The target was the Seven-in-absentia protein TRAF-like domain-containing protein from Mesangiospermae.

Target sequence: MVFNCFGRQFCLHFEAFQLGMAPSYMAFLRFMGDDNEAKKFSYSLEVGGNGRKLIWQGIPRSIRDGHRKVRDSQDGAGLIIQRSLALYFSGGYRQELKLRVTGRILKEE

Starting nanobody sequence: QLQLVESGGGLVQAGGSMRLSCAASRNVINMIVGWHRQAPGKQRELVAKIILSQIFYADSVKGRFTISRDNTKNTVYLQMNSLKVEDTAVYYCAAHDFAEDRRYWGQGTQVTVSS

Predicted complex (target, then binder):
Amino acid sequence: MVFNCFGRQFCLHFEAFQLGMAPSYMAFLRFMGDDNEAKKFSYSLEVGGNGRKLIWQGIPRSIRDGHRKVRDSQDGAGLIIQRSLALYFSGGYRQELKLRVTGRILKEE
Amino acid sequence: QLQLVESGGGLVQAGGSMRLSCAASRNVINMIVGWHRQAPGKQRELVAKIILSQIFYADSVKGRFTISRDNTKNTVYLQMNSLKVEDTAVYYCAAHDFAEDRRYWGQGTQVTVSS
């Protein structure tokens, strides 16, 4: 999903992976430009349901960064949601995933 | 709401060091906090920012400046080493609260690096 903000383009990524024994998802924002420009922005992501929410904040990664490098970051590459919690936010006992991820982008000056 | 007060600026010789502090009137742990600077006749530029465990430095200060924070004191620091004349600017502390979608600025502190 692509967002247009501040005259620039950002892409929301949503990826499945295993975190140890736990199937999980990661949501993060990429920036359609170079690293130096990307670092001028900050963002927050929020996901929730059933009266609870998760919030993550970070710096968008340039589209020029390797996809694996973004996922392998030790400083947190994005909002990580275990599948069990994602299903809880989606209304409980169904195996269908229905998540609403919302976000805000700030341009640093 | 939120007040930011910078301190620690002043006059220093090139090659010297200086530590800036930004005291926040309340907890900023869930905010983007950082330092910006504006040299005479230039646009304000981001120097460093910290979001949770993520830290960014402008290329012009990388390796010389270190941002840190002490959440028990609601204080953000900028350690500036190996100062250059081109680091001369007013330094502003900034914090952004995504929950309010609001950005707060300090009044700034002057840093002057003489040769």
């Amino acid at each position: 999903m692509v967002f247009n903000c501040f005259g620039r383009q950002f892409c929301l990524h949503f990826e499945a992976f295993q975190l140890g024994m736990a199937p999980s998802y990661m949501a993060f924002l990429r920036f359609m430009g170079d690293d130096n420009e990307a670092k001028k922005f900050s963002y927050s992501l929020e996901v929730g349901g059933n009266g609870r929410k998760l919030i993550w904040q970070g710096i968008p990664r340039s589209i020029r960064d390797g996809h694996r490098k973004v996922r392998d970051s030790q400083d947190g590459a994005g909002l990580i949601i275990q599948r069990s919690l994602a299903l809880y936010f989606s209304g409980g006992y169904r195996q269908e995933l229905k998540l609403r991820v919302t976000g805000r982008i700030l341009k640093e000056e | 709401q939120l007040q930011l007060v910078e301190s620690g600026g002043g006059l220093v010789q090139a090659g010297g060091s200086m530590r800036l502090s930004c005291a926040a009137s309340r907890n900023v742990i869930n905010m983007i906090v950082g330092w910006h600077r504006q040299a005479p006749g230039k646009q304000r530029e981001l120097v460093a920012k910290i979001i949770l465990s993520q830290i960014f430095y402008a290329d012009s200060v990388k390796g010389r400046f270190t941002i840190s924070r002490d959440n028990t004191k609601n204080t953000v620091y900028l350690q500036m080493n190996s100062l250059k004349v081109e680091d001369t600017a007013v330094y502003y502390c900034a914090a952004h609260d995504f929950a309010e979608d609001r950005r707060y600025w300090g009044q700034g502190t002057q840093v002057t690096v003489s040769s």

Nothing was measured in a laboratory: the structures were computed, and each effect was judged from the predicted interface.

The first trial made Lys49Leu and Gln54Asn in the binder's CDR2 (numbering is sequential along each chain). Lys49 had formed a salt bridge with target Glu108 and hydrogen bonds to Ser42 and the backbone of Lys39 and Phe41, while Gln54 had bonded to the target backbone at Gln57 and Ile59. The pair was judged a large loss for predicted binding. No reliable pose emerged, plausibly because leucine cannot replace lysine's polar bonds and asparagine has less reach than glutamine.

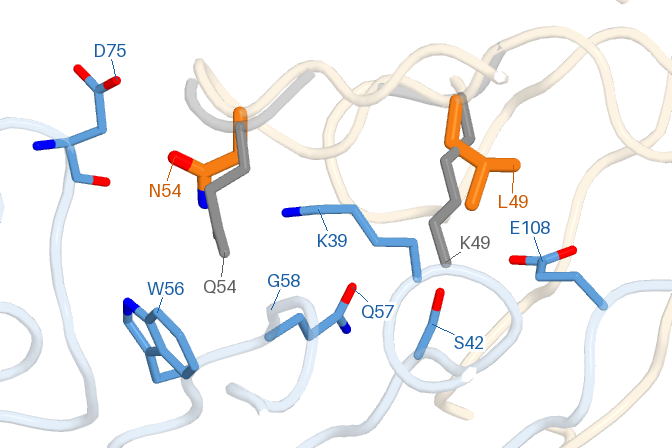
Lys49Leu and Gln54Asn laid onto the earlier pose near target Lys39, Ser42, Gln57 and Glu108, with old side chains gray, new ones orange and target residues blue. These views use one predicted model apiece and draw its polar contacts as dashes; the text goes by what most predictions agree on, which may be fewer bonds.

Trial 2 combined Asn30Ser in CDR1, where the backbone had hydrogen-bonded to target Gln57, with His96Tyr in CDR3, where histidine had rested on target Leu106. Introduced into this binder, they were a neutral change for predicted binding. Ser30 only grazed Gln57, while Tyr96 kept the Leu106 contact, suggesting that either ring could cover it. The starting design remained the reference, the best design so far.

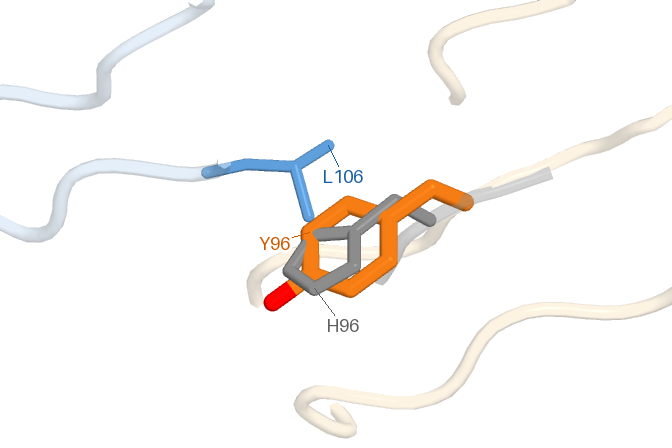
His96Tyr beside target Leu106.

Trial 3 paired Leu52Gly, at a CDR2 residue lying against target Trp56, with His96Tyr over target Leu106. The mutations improved predicted binding, and both entered the reference. Gly52 merely brushed target Gln57, Tyr96 stayed on Leu106, and binder Ile51 replaced Ile32 against target Ser42. Binder Gln54 lost its Trp56 contact and its bond to Gln57. Glycine may have let the loop settle differently, but neither mutation was tested alone.

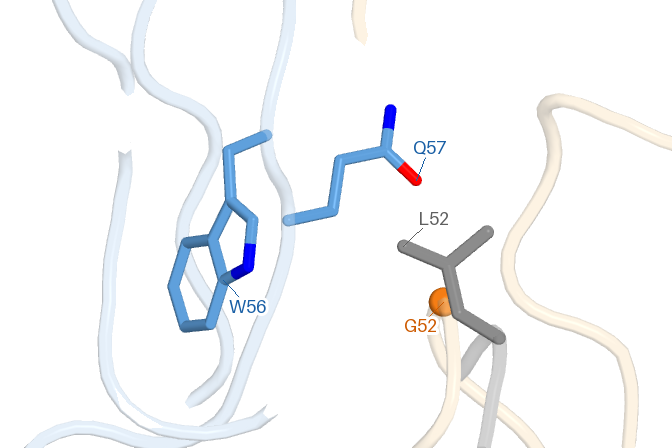
Leu52Gly beside target Trp56 and Gln57.

Trial 4 made Phe56Tyr and Phe98Gly. Phe56 in CDR2 had touched target Lys39, and Phe98 in CDR3 had lain across target Ser42, Tyr43, Ser44, Gln57, Arg104 and Leu106, its backbone bonded to Arg104. The result was a large loss for modelled binding. The variant could not be placed with confidence, and removing a ring that spanned several strands seemed the likelier cause.

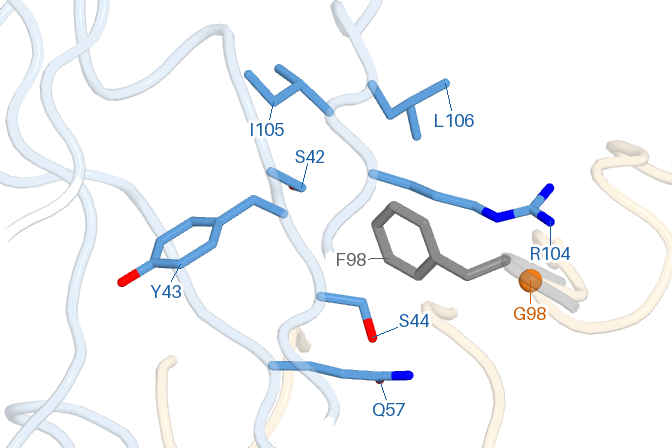
Phe98Gly laid onto the earlier pose, among target Ser42, Tyr43, Arg104 and Leu106.

Trial 5 joined Ile32Val, at a CDR1 residue lightly touching target Ser42, Leu106 and Glu108, to Phe98Tyr on the same strands. In this binder, they were a severe setback for predicted binding. The pose became uncertain. An added hydroxyl may have been hard to bury, although the shorter residue 32 could also have mattered.

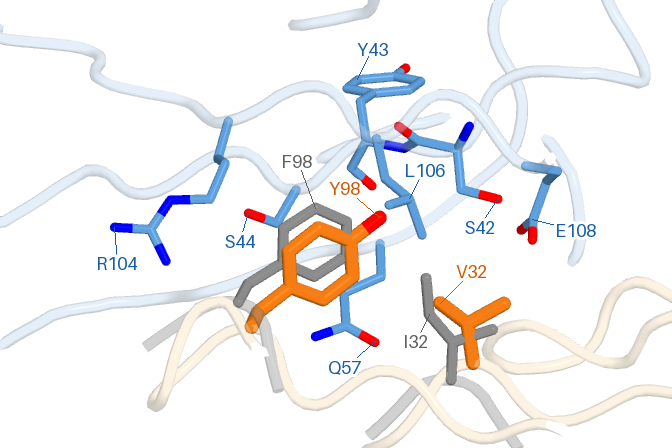
Phe98Tyr and Ile32Val near target Ser42, Arg104, Leu106 and Glu108.

Trial 6 introduced Gly52Ala, at the fringe of target Gln57, and Phe98Asp, replacing the ring between target Ser42 and Arg104. Together they greatly weakened predicted binding. No dependable complex was found. Aspartate is small and costly to strip of water, so it probably suited this site poorly, while alanine may have restricted the CDR2 loop.

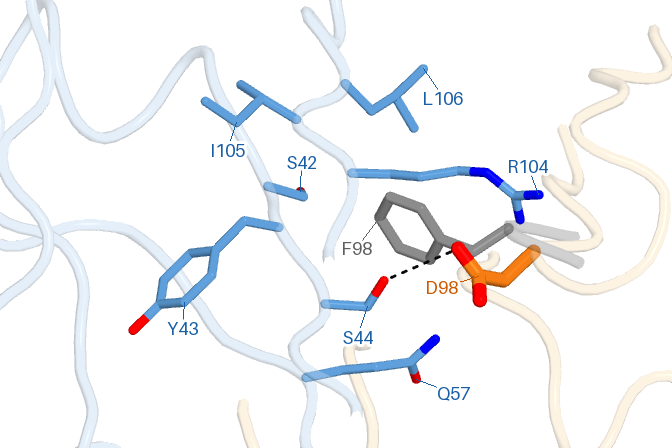
Phe98Asp among target Ser42, Ser44, Arg104 and Leu106.

Trial 7 tested Tyr96Ile alone, replacing the ring on target Leu106. It amounted to a large loss for computed binding. The binder had no well-defined placement. Since histidine and tyrosine had both served here, the site apparently preferred a flat ring to a branched aliphatic chain, and hydrophobicity alone seemed insufficient.

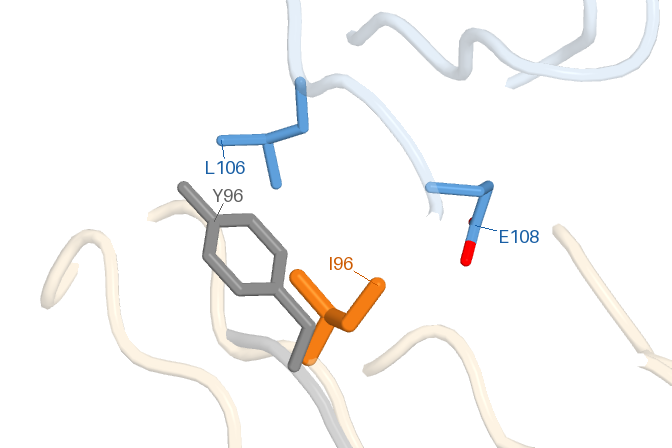
Tyr96Ile beside target Leu106 and Glu108.

Trial 8 made Gly52Tyr and Gln54Leu. Gly52 had scarcely met target Gln57, whereas Gln54 had hydrogen-bonded to the backbone of target Ile59. Brought into the reference, the pair was a major setback for predicted binding. No trustworthy contacts could be assigned. Crowding at position 52, loss of the amide at 54, or both may have been responsible.

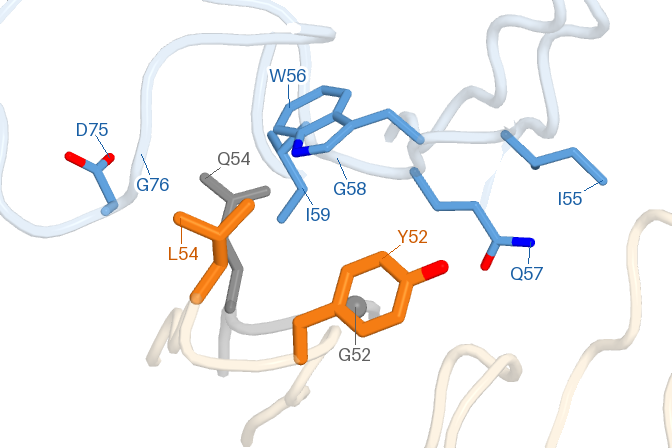
Gln54Leu and Gly52Tyr near target Trp56, Gln57, Ile59 and Gly76.

Trial 9 combined Ile51Ser with Gln54Phe. Ile51 in CDR2 had nestled against target Ser42, Gln57, Gly58 and Ile59, close to the bond from Gln54 to Ile59. The mutations sharply weakened modelled binding. The pose was unresolved, perhaps because serine left a packing site underfilled while phenylalanine removed a hydrogen-bonding group.

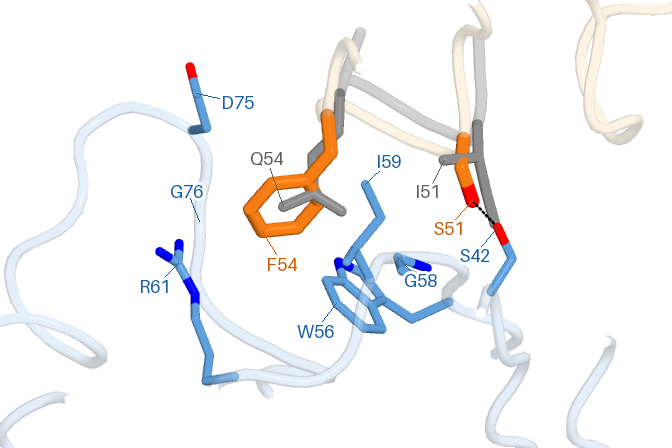
Ile51Ser and Gln54Phe near target Ser42, Trp56, Gly58 and Ile59.

Trial 10 placed Ile51Leu in that same packing site and Ser53Tyr at a residue skimming target Asp75 and Gly76. This was judged a large loss for predicted binding. No convincing arrangement resulted. Leucine branches farther from the backbone than isoleucine, and tyrosine is far larger than serine, so either could have spoiled the fit.

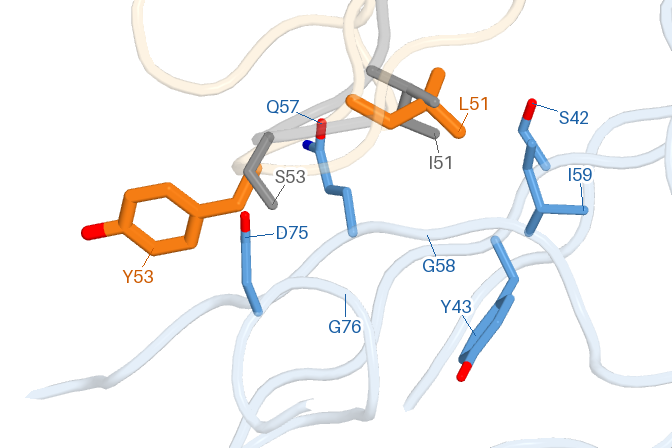
Ile51Leu and Ser53Tyr near target Ser42, Ile59, Asp75 and Gly76.

Trial 11 made Gln54Ile, replacing the amide bonded to target Ile59, and Ala99Gln, at a CDR3 residue just within reach of target Arg104. Introduced together, they were a setback for predicted binding. Ile54 lay against target Trp56 and Gly76, and Gln99 grazed target Lys53. The new packing may not have repaid the lost hydrogen bond, though Gln99 could have shared the blame.

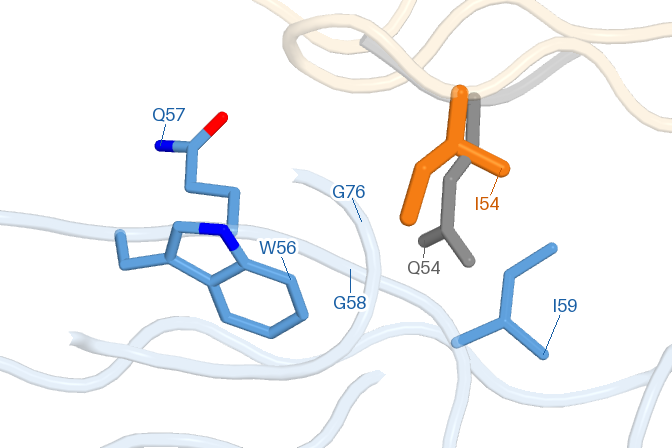
Gln54Ile beside target Trp56, Ile59 and Gly76.

Trial 12 isolated Phe56Tyr, at the ring touching target Lys39. The mutation had essentially no effect on predicted binding and was not kept. Tyr56 made the same contact, so its hydroxyl appeared to be tolerated. This pointed to Phe98Gly as the main cause of the loss in trial 4.

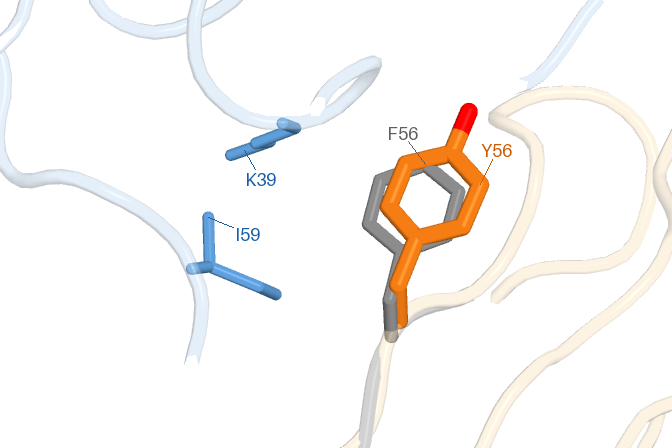
Phe56Tyr beside target Lys39 and Ile59.

Trial 13 tested Arg103Ile in CDR3, where arginine had formed a salt bridge with target Glu108. It proved a large loss for computed binding. The binder could no longer be reliably positioned, suggesting that Glu108 needed this positive partner even with binder Lys49 still present.

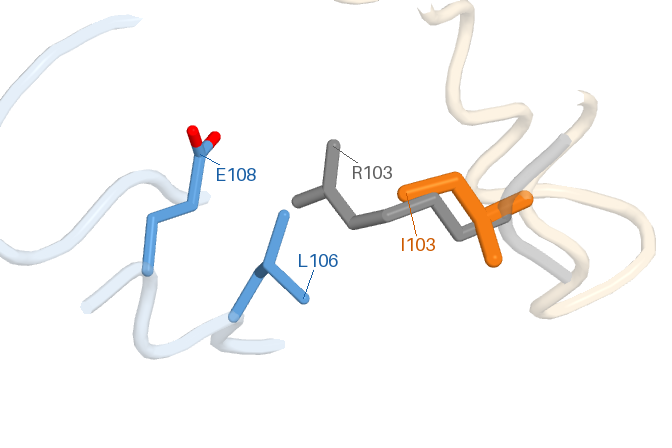
Arg103Ile beside target Leu106 and Glu108.

Trial 14 paired Lys49Thr with Phe98His. Lys49 had bonded to target Phe41, Ser42 and Glu108, and Phe98 had covered the strands around target Tyr43 and Leu106. In the reference, these mutations were a severe setback for predicted binding. No clear pose remained. Threonine lacks lysine's reach and charge, and histidine is smaller and more polar than phenylalanine, so both sites may have suffered.

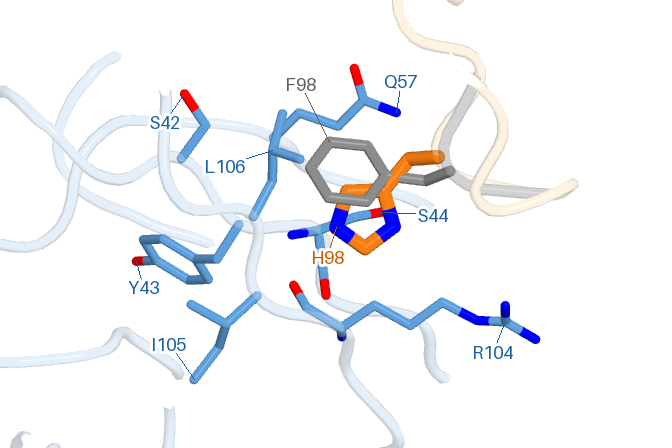
Phe98His laid onto the earlier pose, among target Ser42, Tyr43, Arg104 and Leu106.

Trial 15 made Ile51Val alone, at the residue set against target Ser42, Gln57, Gly58 and Ile59. The mutation improved predicted binding and joined the reference. Val51 kept those partners, while binder Ile32 regained target Ser42 and binder Phe98 reached target Ile105. Trimming a carbon while preserving the branch next to the backbone probably let the surfaces sit closer.

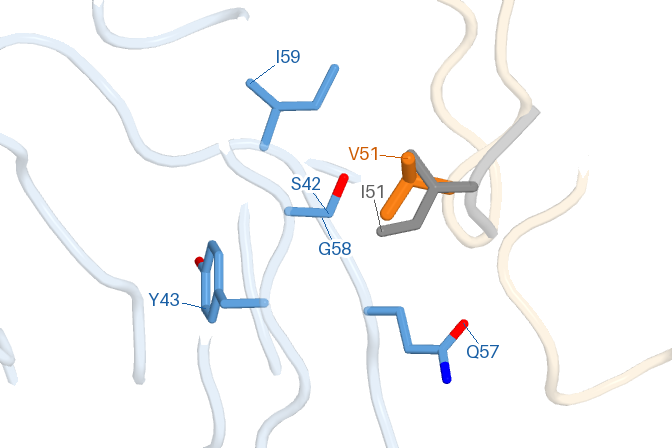
Ile51Val among target Ser42, Gln57, Gly58 and Ile59.

Trial 16 tested Ile29Ala at a CDR1 residue with no steady target contact. It was a non-event for modelled binding and was not retained. Ala29 also stayed clear of the target, which probably explained the indifference, although binder Phe98 lost its contact with target Gln57.

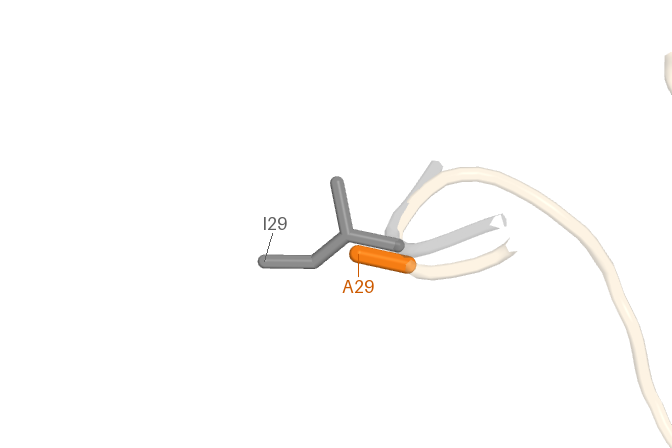
Ile29Ala, with no target residue close enough to be drawn.

Trial 17 combined Asn30Leu, where the backbone had bonded to target Gln57, with Phe56Ala, at the ring against target Lys39. Introduced into this binder, they were an improvement for predicted binding, and both were kept. Leu30 preserved the backbone bond, and Ala56 only brushed target Lys39 and Ile59. Lys39 gained a hydrogen bond with the backbone of binder Tyr57 and a salt bridge with binder Asp59, while binder Phe98 left Gln57. Removing the ring may have admitted these polar partners, but the mutations were not separated.

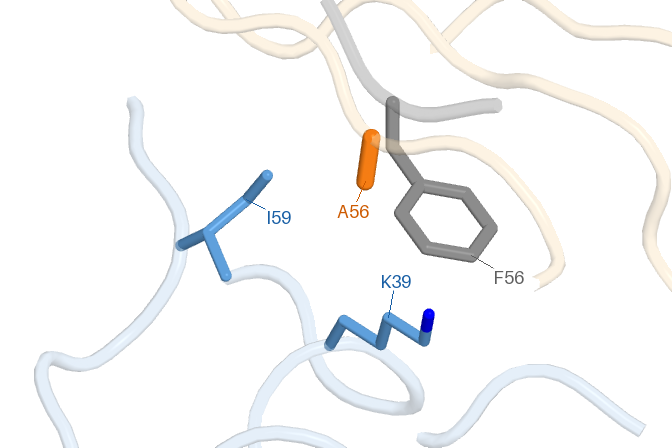
Phe56Ala beside target Lys39 and Ile59.

This design was the best overall, carrying Asn30Leu, Ile51Val, Leu52Gly, Phe56Ala and His96Tyr. Its predicted binding was far better than that of the start, and its interface was modelled with moderate confidence.

Final sequence: QLQLVESGGGLVQAGGSMRLSCAASRNVILMIVGWHRQAPGKQRELVAKIVGSQIAYADSVKGRFTISRDNTKNTVYLQMNSLKVEDTAVYYCAAYDFAEDRRYWGQGTQVTVSS

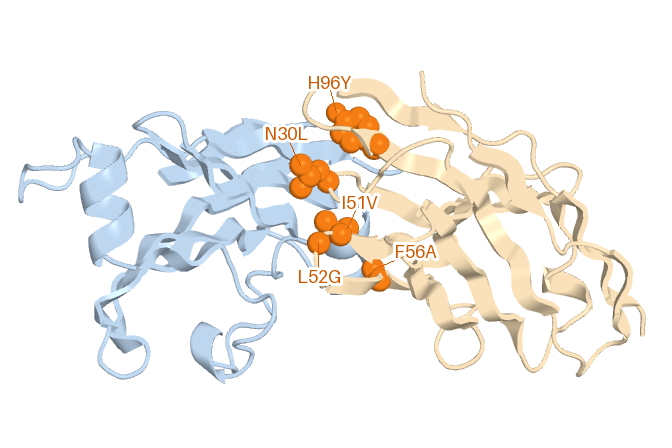
The whole final complex, with the target pale blue, the binder pale orange and side chains that differ from the start as orange spheres.

The predictions favored a binder that covered the target's strands with rings and met its charges with opposite ones. Binder position 98 was best served by phenylalanine, and position 96 by tyrosine or histidine over target Leu106. Long, positive Lys49 and Arg103 paired with target Glu108, while framework Asp59 paired with target Lys39. In CDR2, the favored combination was a compact, branched valine at 51, glutamine at 54 to bond with the target backbone, and small residues at 52 and 56, though each of those last two arrived with another mutation. Position 30 contributed through its backbone.

The predictions argued most directly against isoleucine in place of the ring at 96 or the charge at 103. They also disfavored every variant that replaced Lys49, Gln54 or Phe98, enlarged Gly52, or put serine or leucine at 51, although all of that evidence came from paired mutations.